A tryptophan is the largest side chain on the helical surface considered here, which belongs to holo-[acyl-carrier-protein] synthase from Ramlibacter. The binder is a nanobody, numbered sequentially along its chain rather than by an antibody scheme. Every structure and change in binding described is computed, and none is measured.

Target sequence: MWATLPAVVGLGIDLVHIPRIEESLRAFGDAFATRLFTEREQADARAVPGREAEGFALRFAVKEATIKALSLSDDGVNWREMEVVAGTGGACRLVLHGVARDKARELGVARALVCWSHEGAYAMATVAAVSDTVGSGR

Starting nanobody: EVQLVESGGGLVQAGGSLRLFCAASGFTLSSFDIAWLRQAPGKRREWVALIDTNGKPWYADSVKDRFTISRDNAKNTVSLQMNSLKPEDTAIYFCARLDKGFIDLWGQGTQVTVSS

Predicted complex (target, then binder):
């Protein structure tokens, strides 16, 4: 029984000051957005006019939390490979591509659970990396 | 200590060319996104060009096809080749290091003056 239970093998949280994202968008525009976010993420973050910085900050927080949950090095990490996909009812999920996906597989991660929220000037996200089974190792 | 130092600025006639250099000490340039920004008198500082950790360049529309950013990992430098210079390109040019899309280190700047 217990040998088949999933386990949390990594956990990450990040808090992002939304005005700092706004400053980067103002200073670098598409150079900021396109370098860090997929086309889908950019479209979703801009879906509500006047709240674009909040949308980008939430996704930024998810990517930072992902790096912490998977113990990824910031050097050489492709942020577009940690894609945040908006769901129904304010939910989101994380889709890993390329090197980020391969590293998650090496760690035994079967899926990532994501939660995000914002209040005032801050966006926050948590990411839990979940294995298929307890004690599975490589 | 961690530093960025710009060089190569100067006076040049319109239509001319100039090459700027940004040298890093205390860290490896290829591990960061590096940008050139400029500030003309009385104007806000604006970005000009950026090179990411994979070596992909990005340019502001105002300089596209005239400026080229490149990185020399062996010398730990980033350069900005500026061709077809216009008086509107007159500014102090700054090199900046970006961490996750935020500037966290500035150079002191080098003056570029384009005369007609």

Each round alters the incumbent, the best design so far. The starting nanobody has no reliably predicted pose, so its residues cannot be assigned contacts.

The first round makes I103M in CDR3, exchanging a branched hydrophobic side chain for a flexible one. Judged against the incumbent, it confers essentially no change in predicted binding. The pose remains uncertain, and the change is dropped.

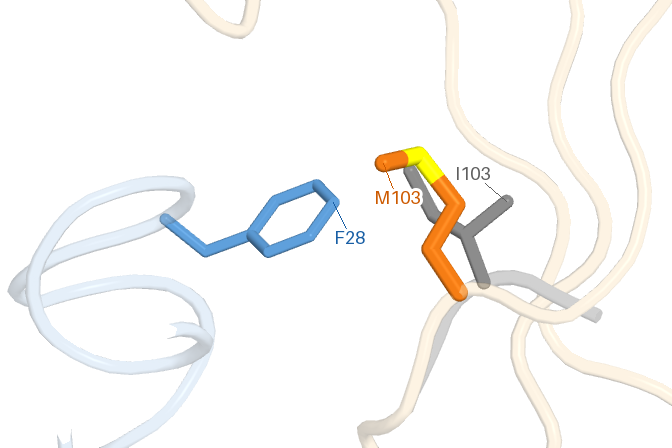
I103M near target F28, with the old side chain gray, the new one orange and target residues blue. The close-ups each come from a single predicted structure, whose polar contacts are dashed; the description keeps to bonds found in a majority of the models.

The next round combines D33Y in CDR1 with F102R in CDR3, removing an acid and replacing an aromatic ring with a cation. Predicted affinity turns out lower. No dependable pose emerges to explain why.

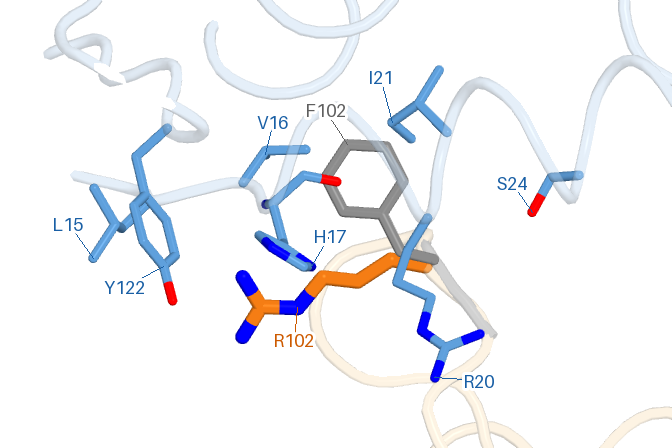
F102R near target H17, R20 and I21, with the old binder laid onto the new pose.

G101N and F102S make adjacent CDR3 positions polar. According to the prediction, this variant binds worse than the incumbent. It too lacks a settled placement, and the changes cannot be assessed separately.

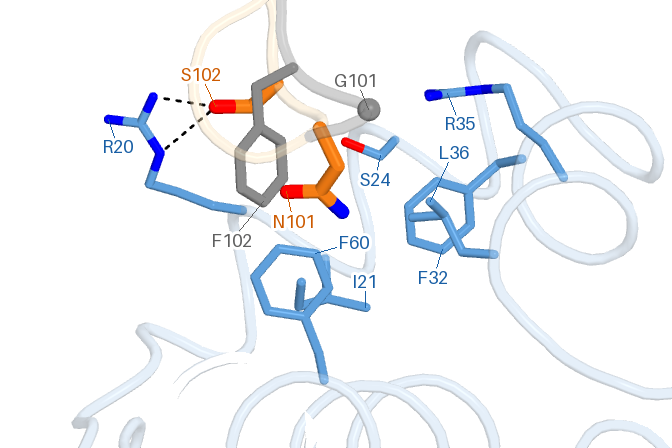
G101N and F102S near target I21, F32, L36 and F60.

K100I and F102T put β-branched residues into the same loop. The model indicates impaired binding, again with no trustworthy contacts to interpret.

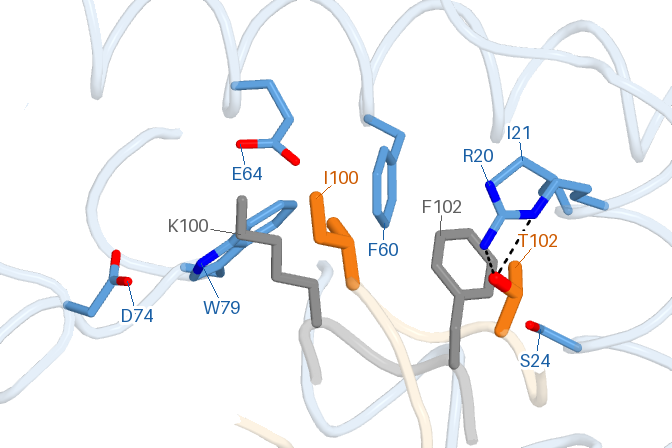
K100I and F102T near target I21, F60, E64 and W79.

L50P introduces proline into CDR2, while G101K adds a long cation to CDR3. Together they confer diminished predicted binding. Both could restrict the backbone, but the uncertain pose leaves the cause open.

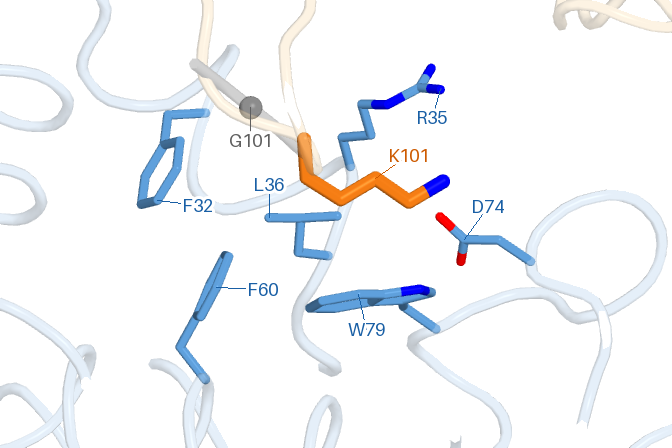
G101K near target R35, L36, D74 and W79.

K100S and F102L shorten the CDR3 lysine and replace the ring with an aliphatic side chain. Predicted affinity turns out far higher, and this variant becomes the incumbent. A defined pose appears, with S100 against target W79 and L102 against target R20, I21, F32 and F60. Leucine plausibly fits this largely hydrophobic patch, while serine may relieve crowding nearby, although the round does not separate their contributions.

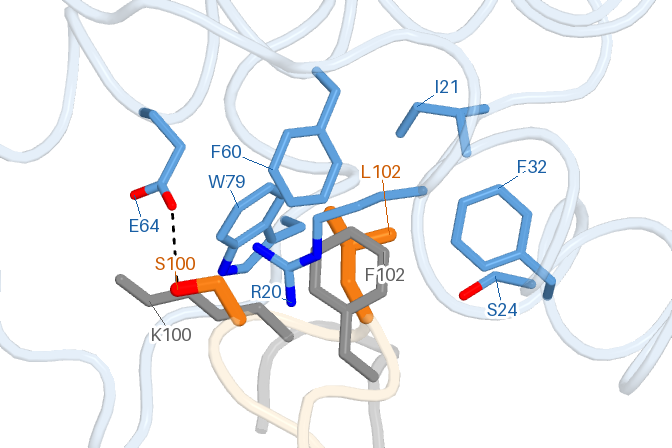
K100S and F102L with target R20, I21, F32, F60 and W79.

N54H alters a CDR2 residue with no persistent target contact, and L98Y alters a CDR3 leucine resting on target F28. According to the prediction, the variant binds far worse than the incumbent. The pose is no longer reliable. Tyrosine may be too bulky beside F28, though the histidine could also contribute.

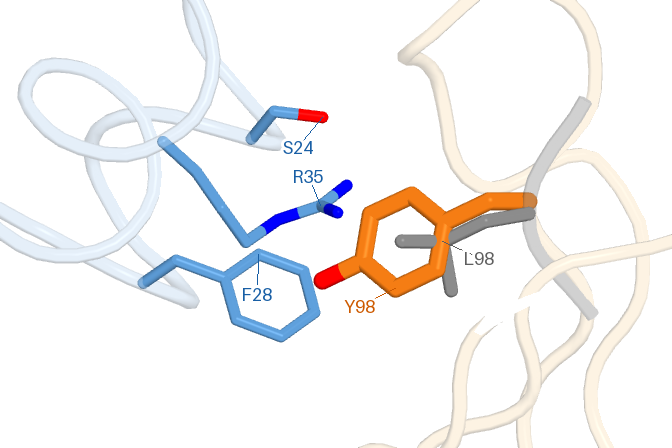
L98Y near target S24, F28 and R35, with the variant laid onto the earlier design's pose.

L102D acts alone on the leucine lying against target R20, I21, F32 and F60. The model reports severely impaired binding and no longer places the nanobody with confidence. Despite the nearby arginine, a carboxylate probably pays heavily for shedding water among nonpolar groups, and cannot replace leucine's packing.

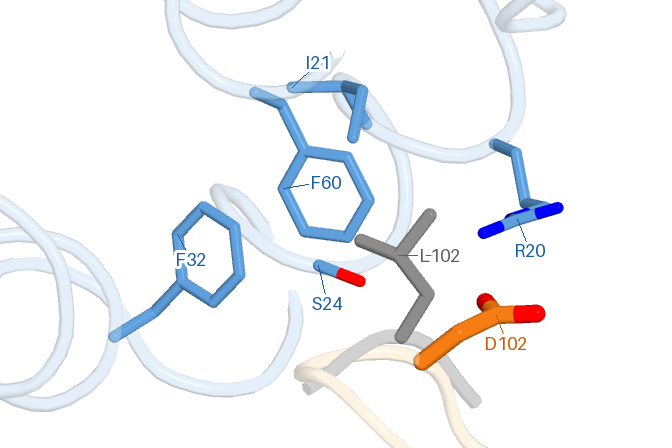
L102D with target R20, I21, F32 and F60.

D99E lengthens a CDR3 acid that has no steady partner on the target, while S100W replaces the serine touching target W79. Judged against the incumbent, the pair confers greatly diminished predicted binding. E99 still finds no partner, whereas W100 reaches target F60, E64, I67, D74 and W79. This broader contact brings no net benefit, perhaps because the indole crowds the acidic groups or the glutamate disturbs the loop.

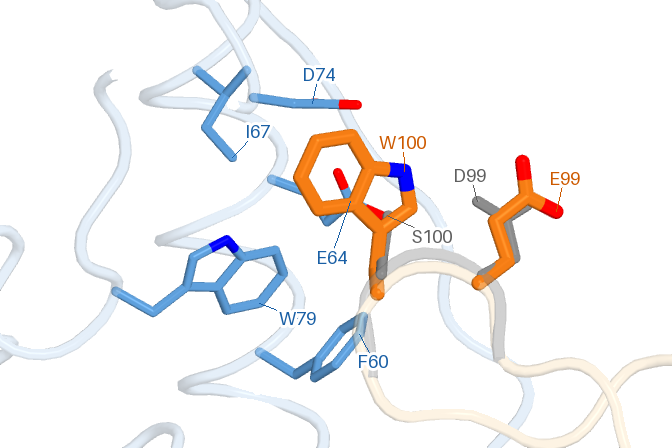
S100W and D99E with target F60, E64, I67, D74 and W79.

L98T and L102T replace the leucines that meet target F28 and the patch around target I21 and F32, respectively. Predicted affinity turns out far lower, and the pose becomes uncertain. Threonine is shorter and more polar, so lost hydrophobic packing at either or both positions is a likely cause.

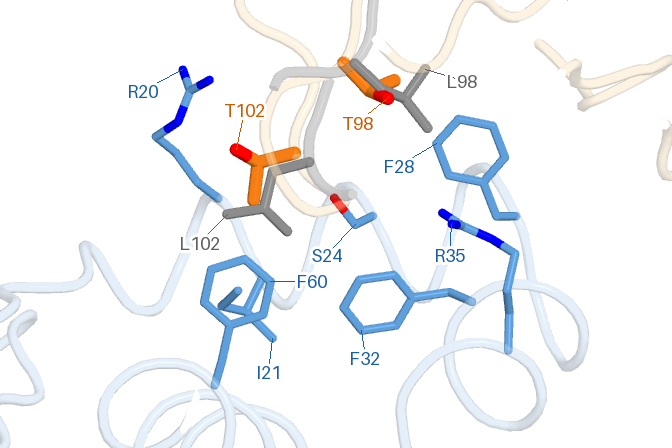
L98T and L102T with target I21, F28, F32 and F60.

G101H adds a side chain where glycine only grazes target S24, F32, R35 and L36. According to the prediction, the variant binds better, and it becomes the incumbent. H101 packs against target L36 and W79 and hydrogen-bonds to the latter. Its flat, polar ring appears to occupy space that glycine leaves empty, outweighing the loss of packing between binder L37 and target F28 and between binder S100 and target W79.

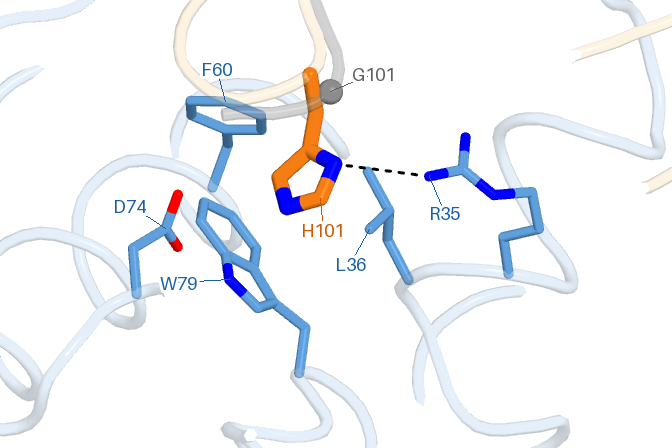
G101H with target R35, L36, F60 and W79.

S100N replaces a serine that now hydrogen-bonds to target E64. The model indicates impaired binding. Asparagine keeps a hydrogen bond to E64 and also packs against it, so the contacts alone do not explain the decline. The position may simply accommodate a small hydroxyl better than an amide.

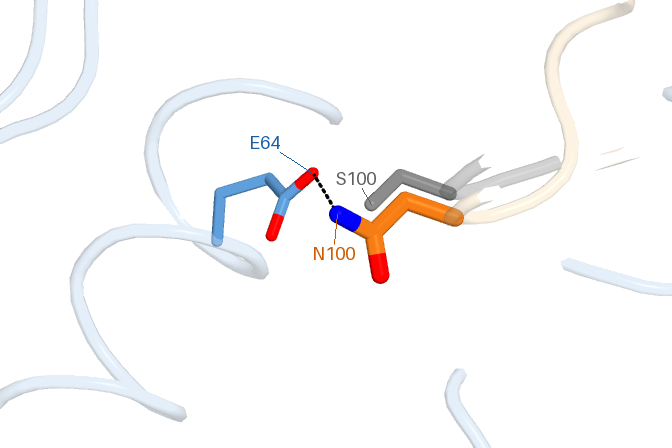
S100N beside target E64.

W58M changes a CDR2 tryptophan lying against target R35, and D104S changes a CDR3 aspartate that only brushes target R20. Judged against the incumbent, the pair confers improved predicted binding, and both are carried forward. M58 and S104 make only marginal contact with their respective arginines. Elsewhere, binder L50 loses its packing against target R35, while framework W106 gains packing against target E23. The nanobody may settle slightly differently, or removing an acid may ease its approach to E23, but neither change can be credited alone.

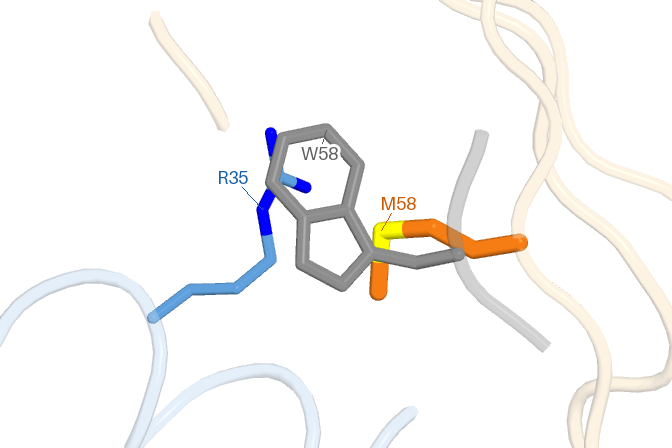
W58M beside target R35.

S100R and L102G replace the serine bonded to target E64 and the leucine seated against target R20, I21, F32 and F60. Predicted affinity turns out far lower, with no reliable pose. Arginine could in principle pair with E64, but may be too long here, and glycine leaves no side chain to cover the hydrophobic patch.

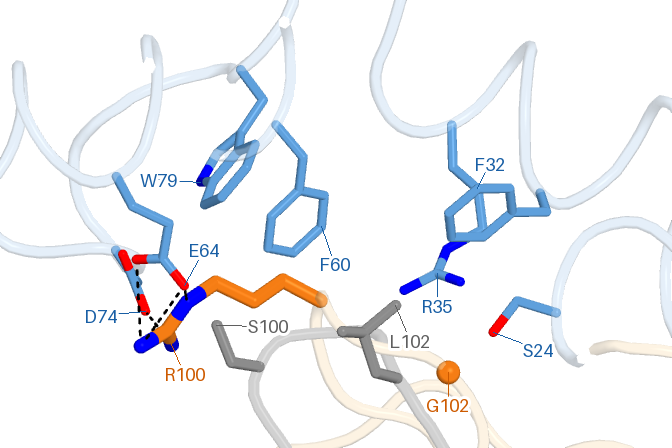
S100R and L102G with target F32, F60, E64 and W79.

L102F restores the original ring at that patch, while S104R replaces the serine grazing target R20. According to the prediction, this variant binds far worse than the incumbent, and its placement is uncertain. Phenylalanine may fit less well than leucine, the new arginine may repel R20, or both may occur.

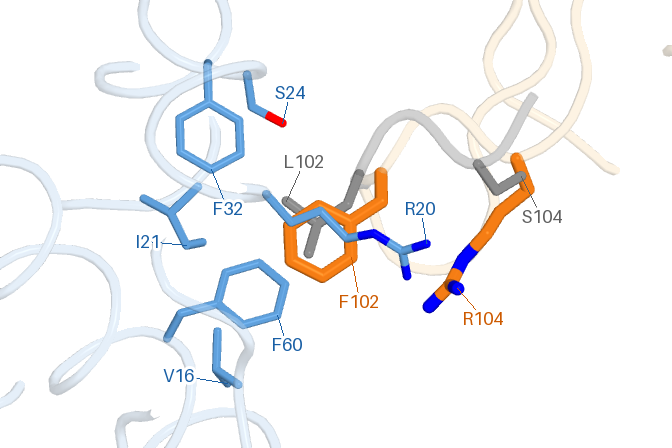
L102F and S104R with target R20, I21, F32 and F60.

The best design overall therefore carries W58M, K100S, G101H, F102L and D104S. It has a confidently modelled interface and is predicted to bind far better than the starting nanobody.

Final nanobody: EVQLVESGGGLVQAGGSLRLFCAASGFTLSSFDIAWLRQAPGKRREWVALIDTNGKPMYADSVKDRFTISRDNAKNTVSLQMNSLKPEDTAIYFCARLDSHLISLWGQGTQVTVSS

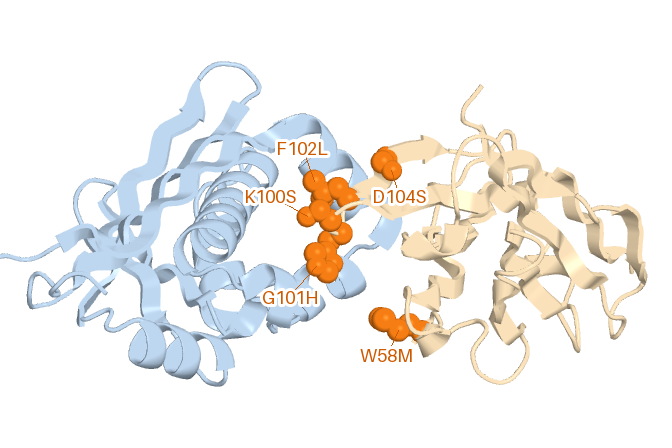
The whole final complex, with the target pale blue, the binder pale orange and side chains that differ from the start as orange spheres.

The predictions favor a binder whose CDR3 fits closely against this helical surface. Position 102 is best served by leucine, packed against target R20, I21, F32 and F60. Position 101 benefits from histidine against target L36 and W79, and position 100 suits a small hydrogen-bond donor, serine, facing target E64. Binder L98 and I103 cover target F28, with I103 also touching target E23 and forming a backbone hydrogen bond to target R20.

Outside CDR3, binder A35 and W47 add packing around target F28, and W47 makes a backbone-to-backbone hydrogen bond with target A27, which binder L37 also touches. Binder W106 packs against and hydrogen-bonds to target E23. Methionine at 58 and serine at 104 are favored as a pair, while binder R44 near target R26 remains an untested like-charge contact.

The clearest things to avoid, by prediction, are an acid at 102 and an amide in place of serine at 100. Paired changes also argue, less directly, against bulk at 100, against tyrosine or threonine at 98, against polar, aromatic or absent side chains at 102, and against arginine at 104. Throughout, the model appears to favor side chains of fitting size and polarity over those that merely touch more of the target.